Fitting a nanobody to a DUF4304 domain-containing protein

The site on this DUF4304 domain-containing protein posed a mixed chemical problem. Its helices, strands and loops set hydrophobic side chains beside charges of both signs, so a binder had to cover greasy surface without leaving charged groups stranded from water.

Target sequence: MTFRINNLNYNLTELVRRLGYRPIGYTPQNELNCVRPLGGDYPRFHIYLKEDPRIITFNIHLDQKKPSYEGTAAHAGDYESDAVKQEVEWLKKVIYESA

Starting nanobody sequence: ELQLVESGGGLVQAGGSLTVSCAASGDISGIGRMGWSRQAPGKERELVAEISDTGGTLYADTVKGRFTISRDNAKNTLYLQMNSLKPEDTAMYYCAALQGFRGGPAVYHWGQGTQVTVSG

Predicted structure:
Amino acid sequence: MTFRINNLNYNLTELVRRLGYRPIGYTPQNELNCVRPLGGDYPRFHIYLKEDPRIITFNIHLDQKKPSYEGTAAHAGDYESDAVKQEVEWLKKVIYESA
Amino acid sequence: ELQLVESGGGLVQAGGSLTVSCAASGDISGIGRMGWSRQAPGKERELVAEISDTGGTLYADTVKGRFTISRDNAKNTLYLQMNSLKPEDTAMYYCAALQGFRGGPAVYHWGQGTQVTVSG
């Protein structure tokens, strides 16, 4: 899921840490790669931030524990989609309230 | 400092129900998220459930439909209602809180855990 904010000259690593995310590096496309673990490796939210002069683009997905069974993967999509929507709304709230 | 204390763990038969609680005390300001994680012997710690200060919830697939997370903001207490318990739910259950959304990095705080043992 993707959303955008105005770039108010943020320090990206400070921004994501204030959101409870930890930077784990940059992609070859110079996107800041971050995770929000909650007491384990999975499930966890994974975000990528692309910084442009006027906008910051967030790409967010939920990293599920990868099952070795086909059936468990079939139902994760709807639950993941709802959880990702709730995360996006929370992130927007925290970012705008801090601005 | 923020303190988190879990309670309500114990021994329960398979198919049974149990509620675990987490009381937050001390510096409780700025808690944006709380959750439950668990660790079984020989396994990595895993997220069980999370709830945000806006009421959004997340559940691990292994507990979806059986467990319910809730938060009582007036009591600063987090709950996990566990129904239809299975032996594989046997673990130490840890409370977690994400704190510090105002001006600094958010920091995770952990309780010492409460043991849930499912026999049967």

All structures and binding outcomes here were computed, not measured. Numbering is sequential along each chain rather than by an antibody scheme. The nanobody met the site with its framework and its three binding loops, CDR1, CDR2 and CDR3. Each mutant was made from the running best, and its swaps were carried forward only if it ranked higher.

For the G56F/F101P mutant, the predicted verdict was an equivalent binder. In CDR2, Gly56 had only grazed target Gln86, whereas phenylalanine lay against Gln86, Glu89 and Trp90. In CDR3, Phe101 had rested on target Trp90, while proline met Arg18 and Val94. The new contacts brought no net gain, and neither swap was kept.

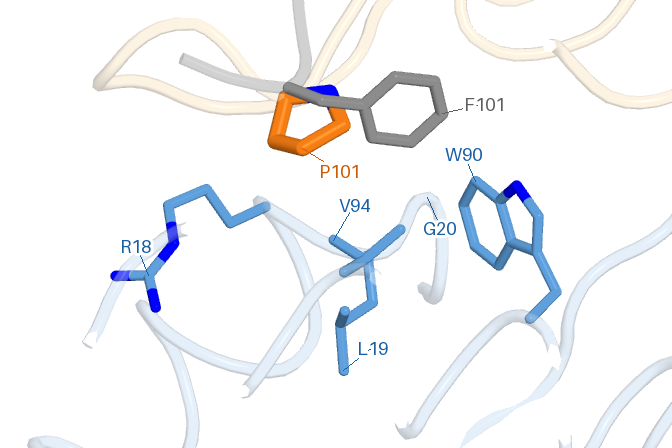
F101P is shown with the old side chain gray, the new one orange, and target residues including Arg18, Trp90 and Val94 blue. These views use one predicted model apiece and draw its polar contacts as dashes; the text goes by what most predictions agree on, which may be fewer bonds.

In the R33Q mutant, predicted recognition of the target was poorer. Arg33 in CDR1 had formed a salt bridge with target Glu87 and leaned on Trp90 and the like-charged Arg36. With neutral glutamine the binder could not be placed reliably, suggesting that the salt bridge outweighed the nearby repulsion.

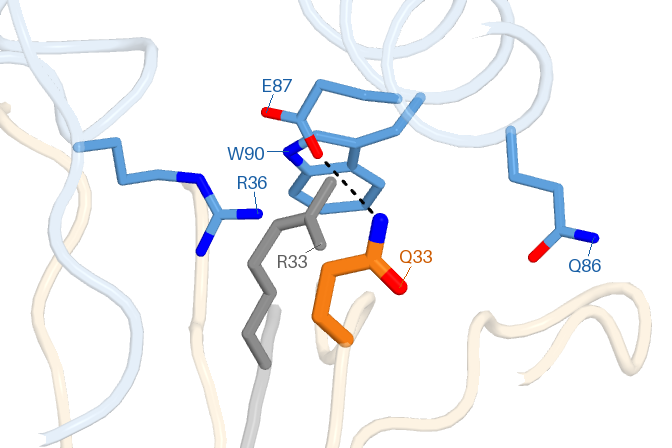
R33Q is shown with target Arg36, Glu87 and Trp90.

Put simply, T54Y/A106D was predicted to make the binder stick less tightly. Thr54 in CDR2 had touched target Lys93, and Ala106 in CDR3 had shared a backbone hydrogen bond with target Arg17. The mutant's pose was uncertain, so added bulk and added charge both remained possible causes.

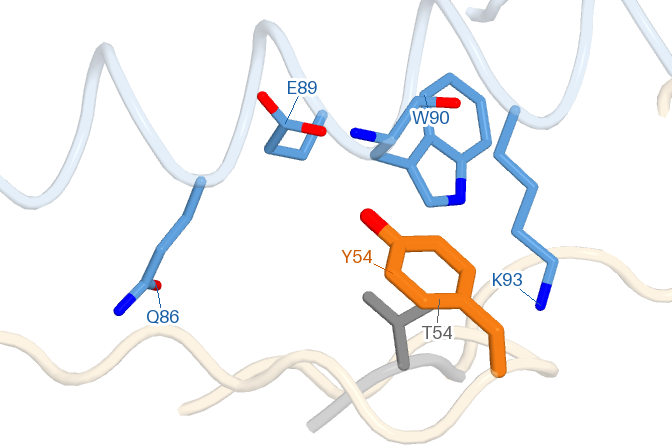
T54Y is shown with target Glu89, Trp90 and Lys93.

When assessed, D53W/L58Y fell far below the running best in the prediction. In CDR2, Asp53 had hydrogen-bonded to target Trp90 and paired with Lys93, while Leu58 lay against target Phe45 and Tyr79. No dependable pose emerged. Losing the acid may have hurt, as may crowding by the new tyrosine.

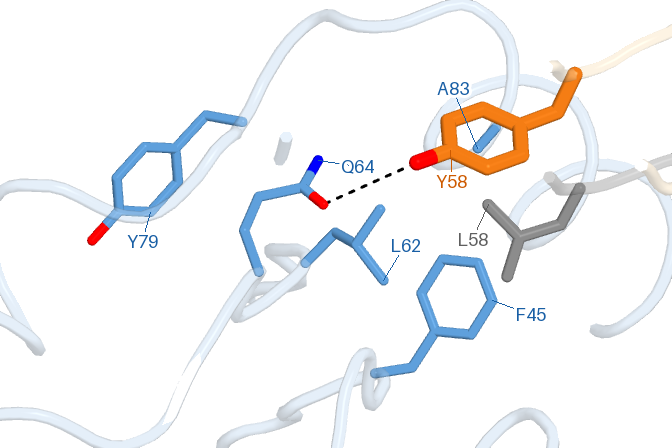
L58Y is shown with target Phe45, Tyr79 and Ala83.

The computed effect of T54Y/A106E on binding was unfavorable. The binder positions facing target Lys93 and Arg17 were altered again, and the pose was again unresolved. A longer acid did not rescue the pairing, although the shared tyrosine could equally have been responsible.

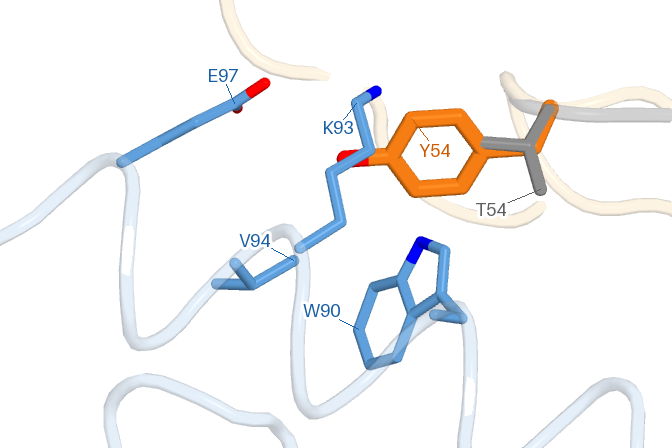
T54Y, laid onto the earlier design's pose, is shown with target Trp90 and Lys93.

The modelled verdict on T57A/F101M was an equivalent binder. Alanine kept the hydrogen bond from CDR2 Thr57 to target Gln86, as expected of a backbone contact. Met101 gave up phenylalanine's hold on target Trp90, and binder Asp53 lost its hydrogen bond to that ring. Neither contact seemed essential here.

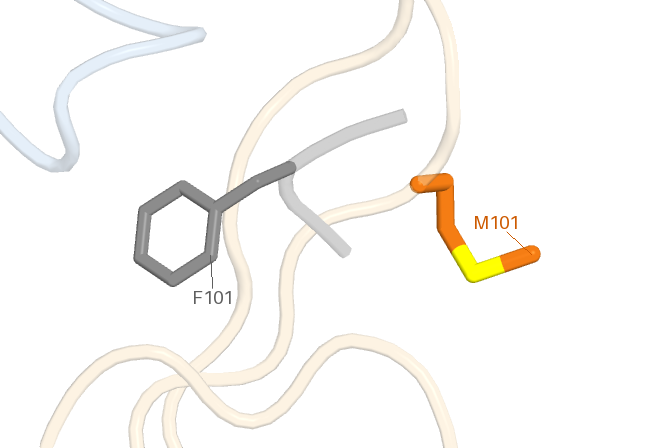
F101M is shown with the old binder laid onto the new pose.

In the G100L mutant, predicted recognition was far better, and it became the running best. Gly100 in CDR3 had made no lasting contact, but leucine settled against target Trp90 and Val94, and binder Ser52 also came to rest on Trp90. This single swap probably worked by burying hydrophobic helix surface that glycine, lacking a side chain, had left uncovered.

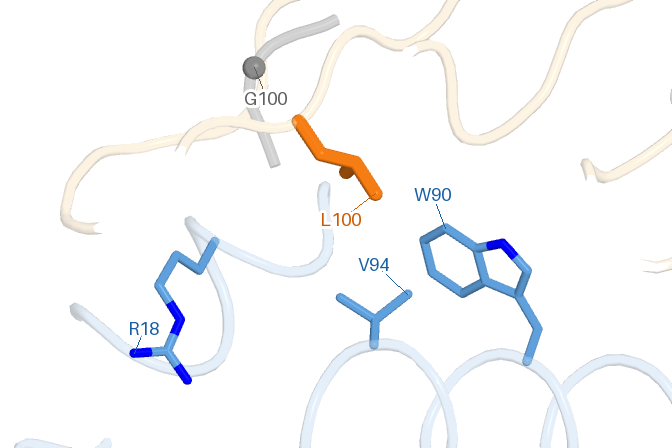
G100L is shown with target Arg18, Trp90 and Val94.

R33Y/R102K was predicted to make the binder stick much less tightly, and it gave no trustworthy pose. Arg102 in CDR3 had merely brushed target Glu97 and Ser98, and lysine preserved its charge. The likelier cause was therefore Tyr33, which could not replace the salt bridge to target Glu87.

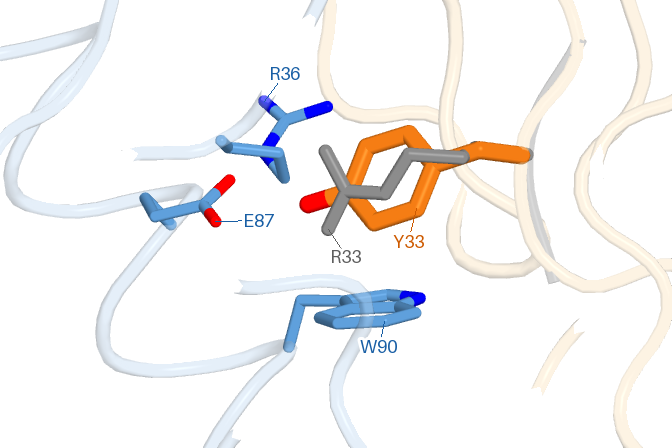
R33Y, laid onto the earlier design's pose, is shown with target Arg36, Glu87 and Trp90.

As modelled, E50I/F101V greatly underperformed the running best. Glu50 in CDR2 had formed a salt bridge with target Arg36, whereas binder Phe101 by now only skimmed target Arg18. The mutant could not be placed with confidence, plausibly because isoleucine deprived Arg36 of its countercharge.

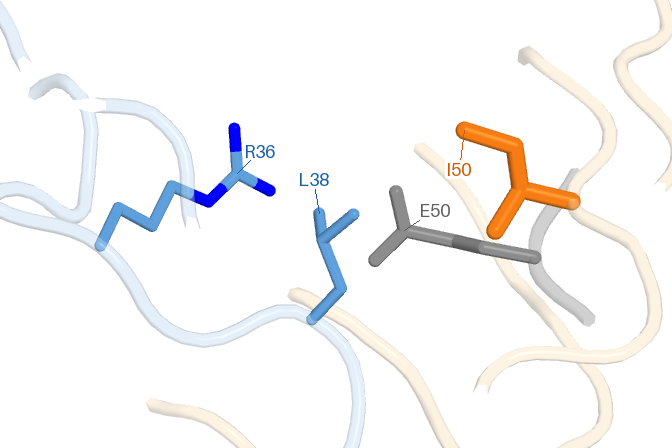
E50I is shown with target Arg36 and Leu38.

The predicted effect of R33S was strongly unfavorable. Short, neutral serine could hardly reproduce arginine's pairing with target Glu87 or its contact with Trp90, and no clear pose formed. Binder Leu100 evidently could not compensate.

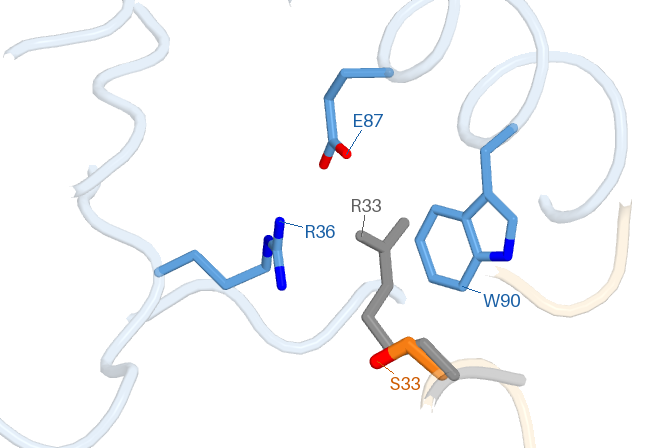
R33S, laid onto the earlier design's pose, is shown with target Arg36, Glu87 and Trp90.

For Y59E/Y108E, the computed verdict was an impaired binder. CDR2 position 59 scarcely reached target Gln64 before or after. Tyr108 in CDR3, however, had hydrogen-bonded to target Arg36 and the backbone of Pro37, while glutamate only grazed Pro37, Leu38 and Gly39. Those lost bonds probably explained the decline, since a carboxylate cannot donate a hydrogen bond to a backbone carbonyl.

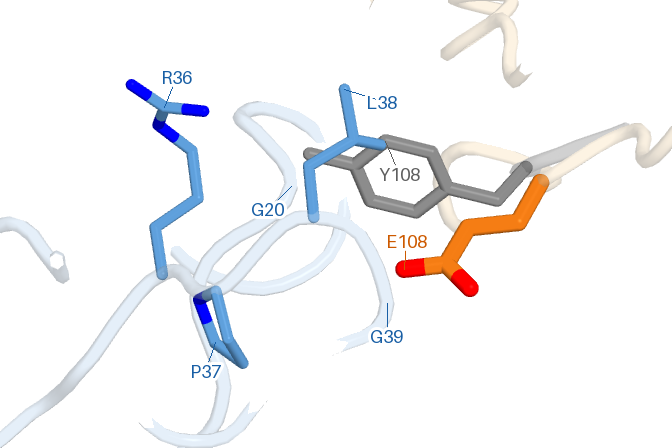
Y108E is shown with target Arg36, Pro37 and Gly39.

In the E50Y/A106S mutant, predicted recognition was far poorer, with no reliable pose. Serine could in principle have kept alanine's backbone bond to target Arg17. Suspicion thus fell again on losing the bridge from binder Glu50 to target Arg36, though Glu50 was never swapped alone.

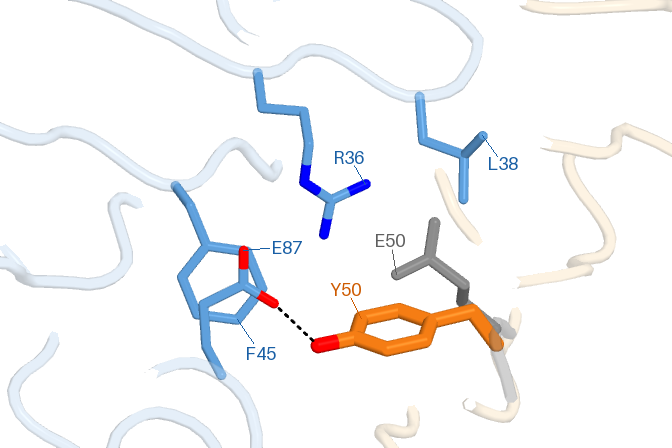
E50Y is shown with target Arg36, Phe45 and Glu87.

In short, G56H/L100F was expected to loosen binding. His56 made fuller contact with target Gln86 than glycine had, while Phe100 kept target Trp90 but left Val94 for Arg18 and Leu19. Binder Gly32 and Ser52 lost their contacts with Trp90, although new ones formed elsewhere with target Gly20 and Gly39. The flat ring seemed to fit less well than branched leucine.

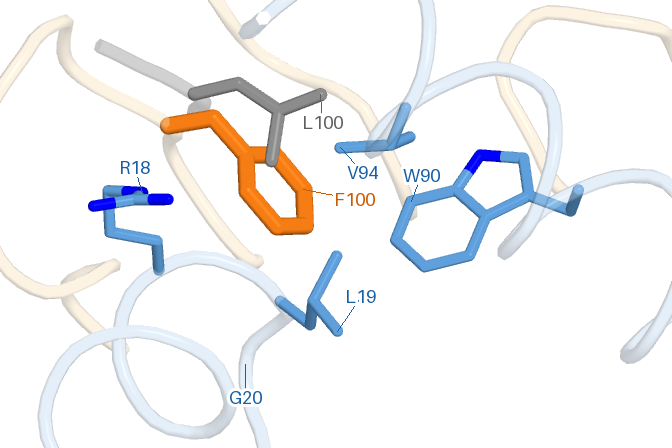
L100F is shown with target Arg18, Leu19, Trp90 and Val94.

When assessed, R33K/G104R outperformed the running best in the prediction and replaced it. Lys33 preserved arginine's salt bridge to target Glu87 and its packing against Arg36 and Trp90. CDR3 position 104 still only brushed target Arg18, and binder Lys64 lost touch with target Tyr79. Lysine was clearly tolerated, but the contacts did not explain the gain.

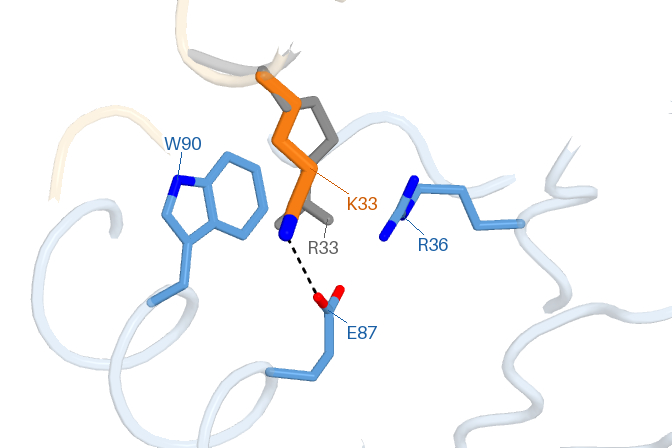
R33K is shown with target Arg36, Glu87 and Trp90.

The modelled effect of K33V on binding was sharply unfavorable, and the pose became uncertain. Valine offered neither lysine's reach nor its charge, so it presumably left target Glu87 without a partner.

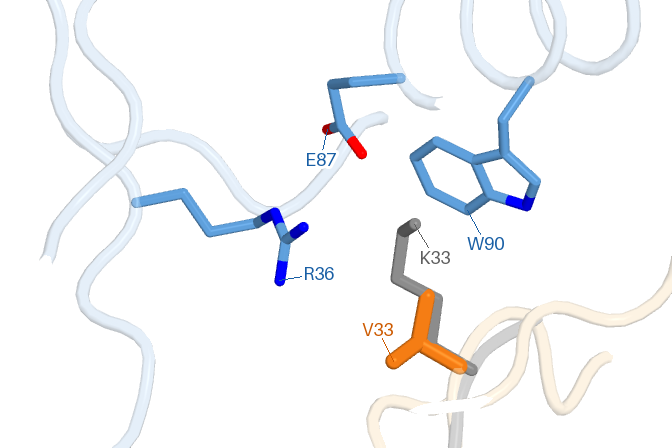
K33V, laid onto the earlier design's pose, is shown with target Arg36, Glu87 and Trp90.

The predicted verdict on L58I/F101R was an improved binder, and both swaps were carried forward. Ile58 kept leucine's contact with target Phe45 and added Ala83, while binder position 101 had no persistent contact before or after. Isoleucine's different branching may have suited this hydrophobic patch, but the swaps were not tested apart.

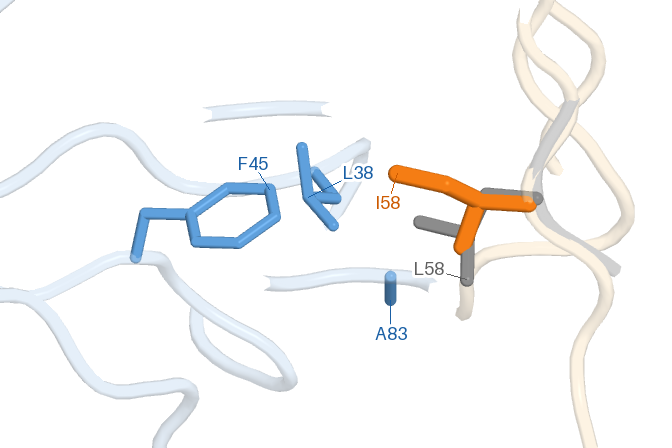
L58I is shown with target Leu38, Phe45 and Ala83.

In the I58L/L100W mutant, computed recognition was far poorer. Leu58 kept target Phe45 but traded Ala83 for Leu62. Trp100 held target Val94 but abandoned Trp90 for Glu97 and Ser98. New hydrogen bonds from binder Arg102 and Tyr108 to the target backbone did not compensate. Tryptophan was probably too large for leucine's niche, though the reversion may also have cost something.

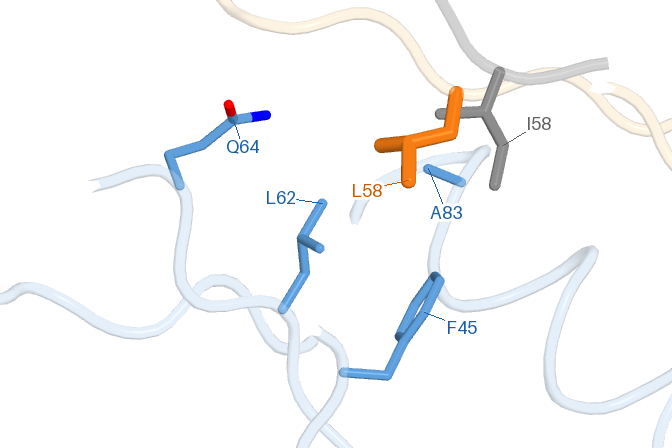
I58L is shown with target Phe45, Leu62 and Ala83.

Put simply, K33M was predicted to make the binder stick far less tightly. Methionine still lay against target Trp90, but the salt bridge to Glu87 vanished, as did the backbone hydrogen bond from binder Gly32 to Trp90. Because methionine roughly matches lysine's shape, this pointed to charge as the missing ingredient.

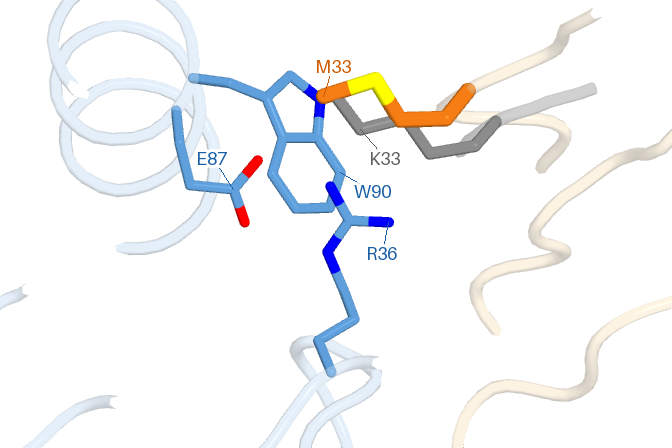
K33M is shown with target Arg36, Glu87 and Trp90.

The best design overall carried R33K/L58I/G100L/F101R/G104R. It ranked far above the start in predicted binding, and its interface was modelled with confidence.

Final sequence: ELQLVESGGGLVQAGGSLTVSCAASGDISGIGKMGWSRQAPGKERELVAEISDTGGTIYADTVKGRFTISRDNAKNTLYLQMNSLKPEDTAMYYCAALQLRRGRPAVYHWGQGTQVTVSG

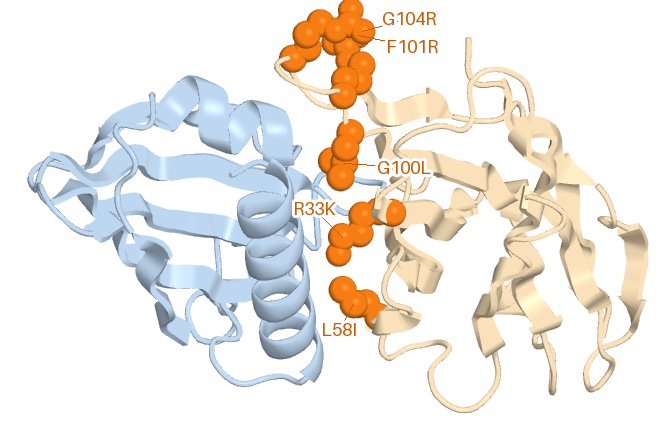
The final complex is shown with the target pale blue, the binder pale orange, and side chains that differ from the start as orange spheres.

The predictions favored a binder that answered both target Glu87 and target Arg36, with a long cation, lysine or arginine, at position 33 and apparently glutamate at 50. They also favored medium-sized aliphatic side chains: leucine at 100 against target Trp90 and Val94 and, less certainly, isoleucine at 58 against target Phe45 and Ala83. Paired swaps suggested keeping binder Tyr108 for its hydrogen bonding and Asp53 opposite target Lys93, whereas position 101 accepted varied side chains. The things to avoid were a neutral residue at 33 and, on the evidence of paired swaps, loss of the acid at 50, bulky aromatics at 100, and tyrosine at 54 combined with an acid at 106.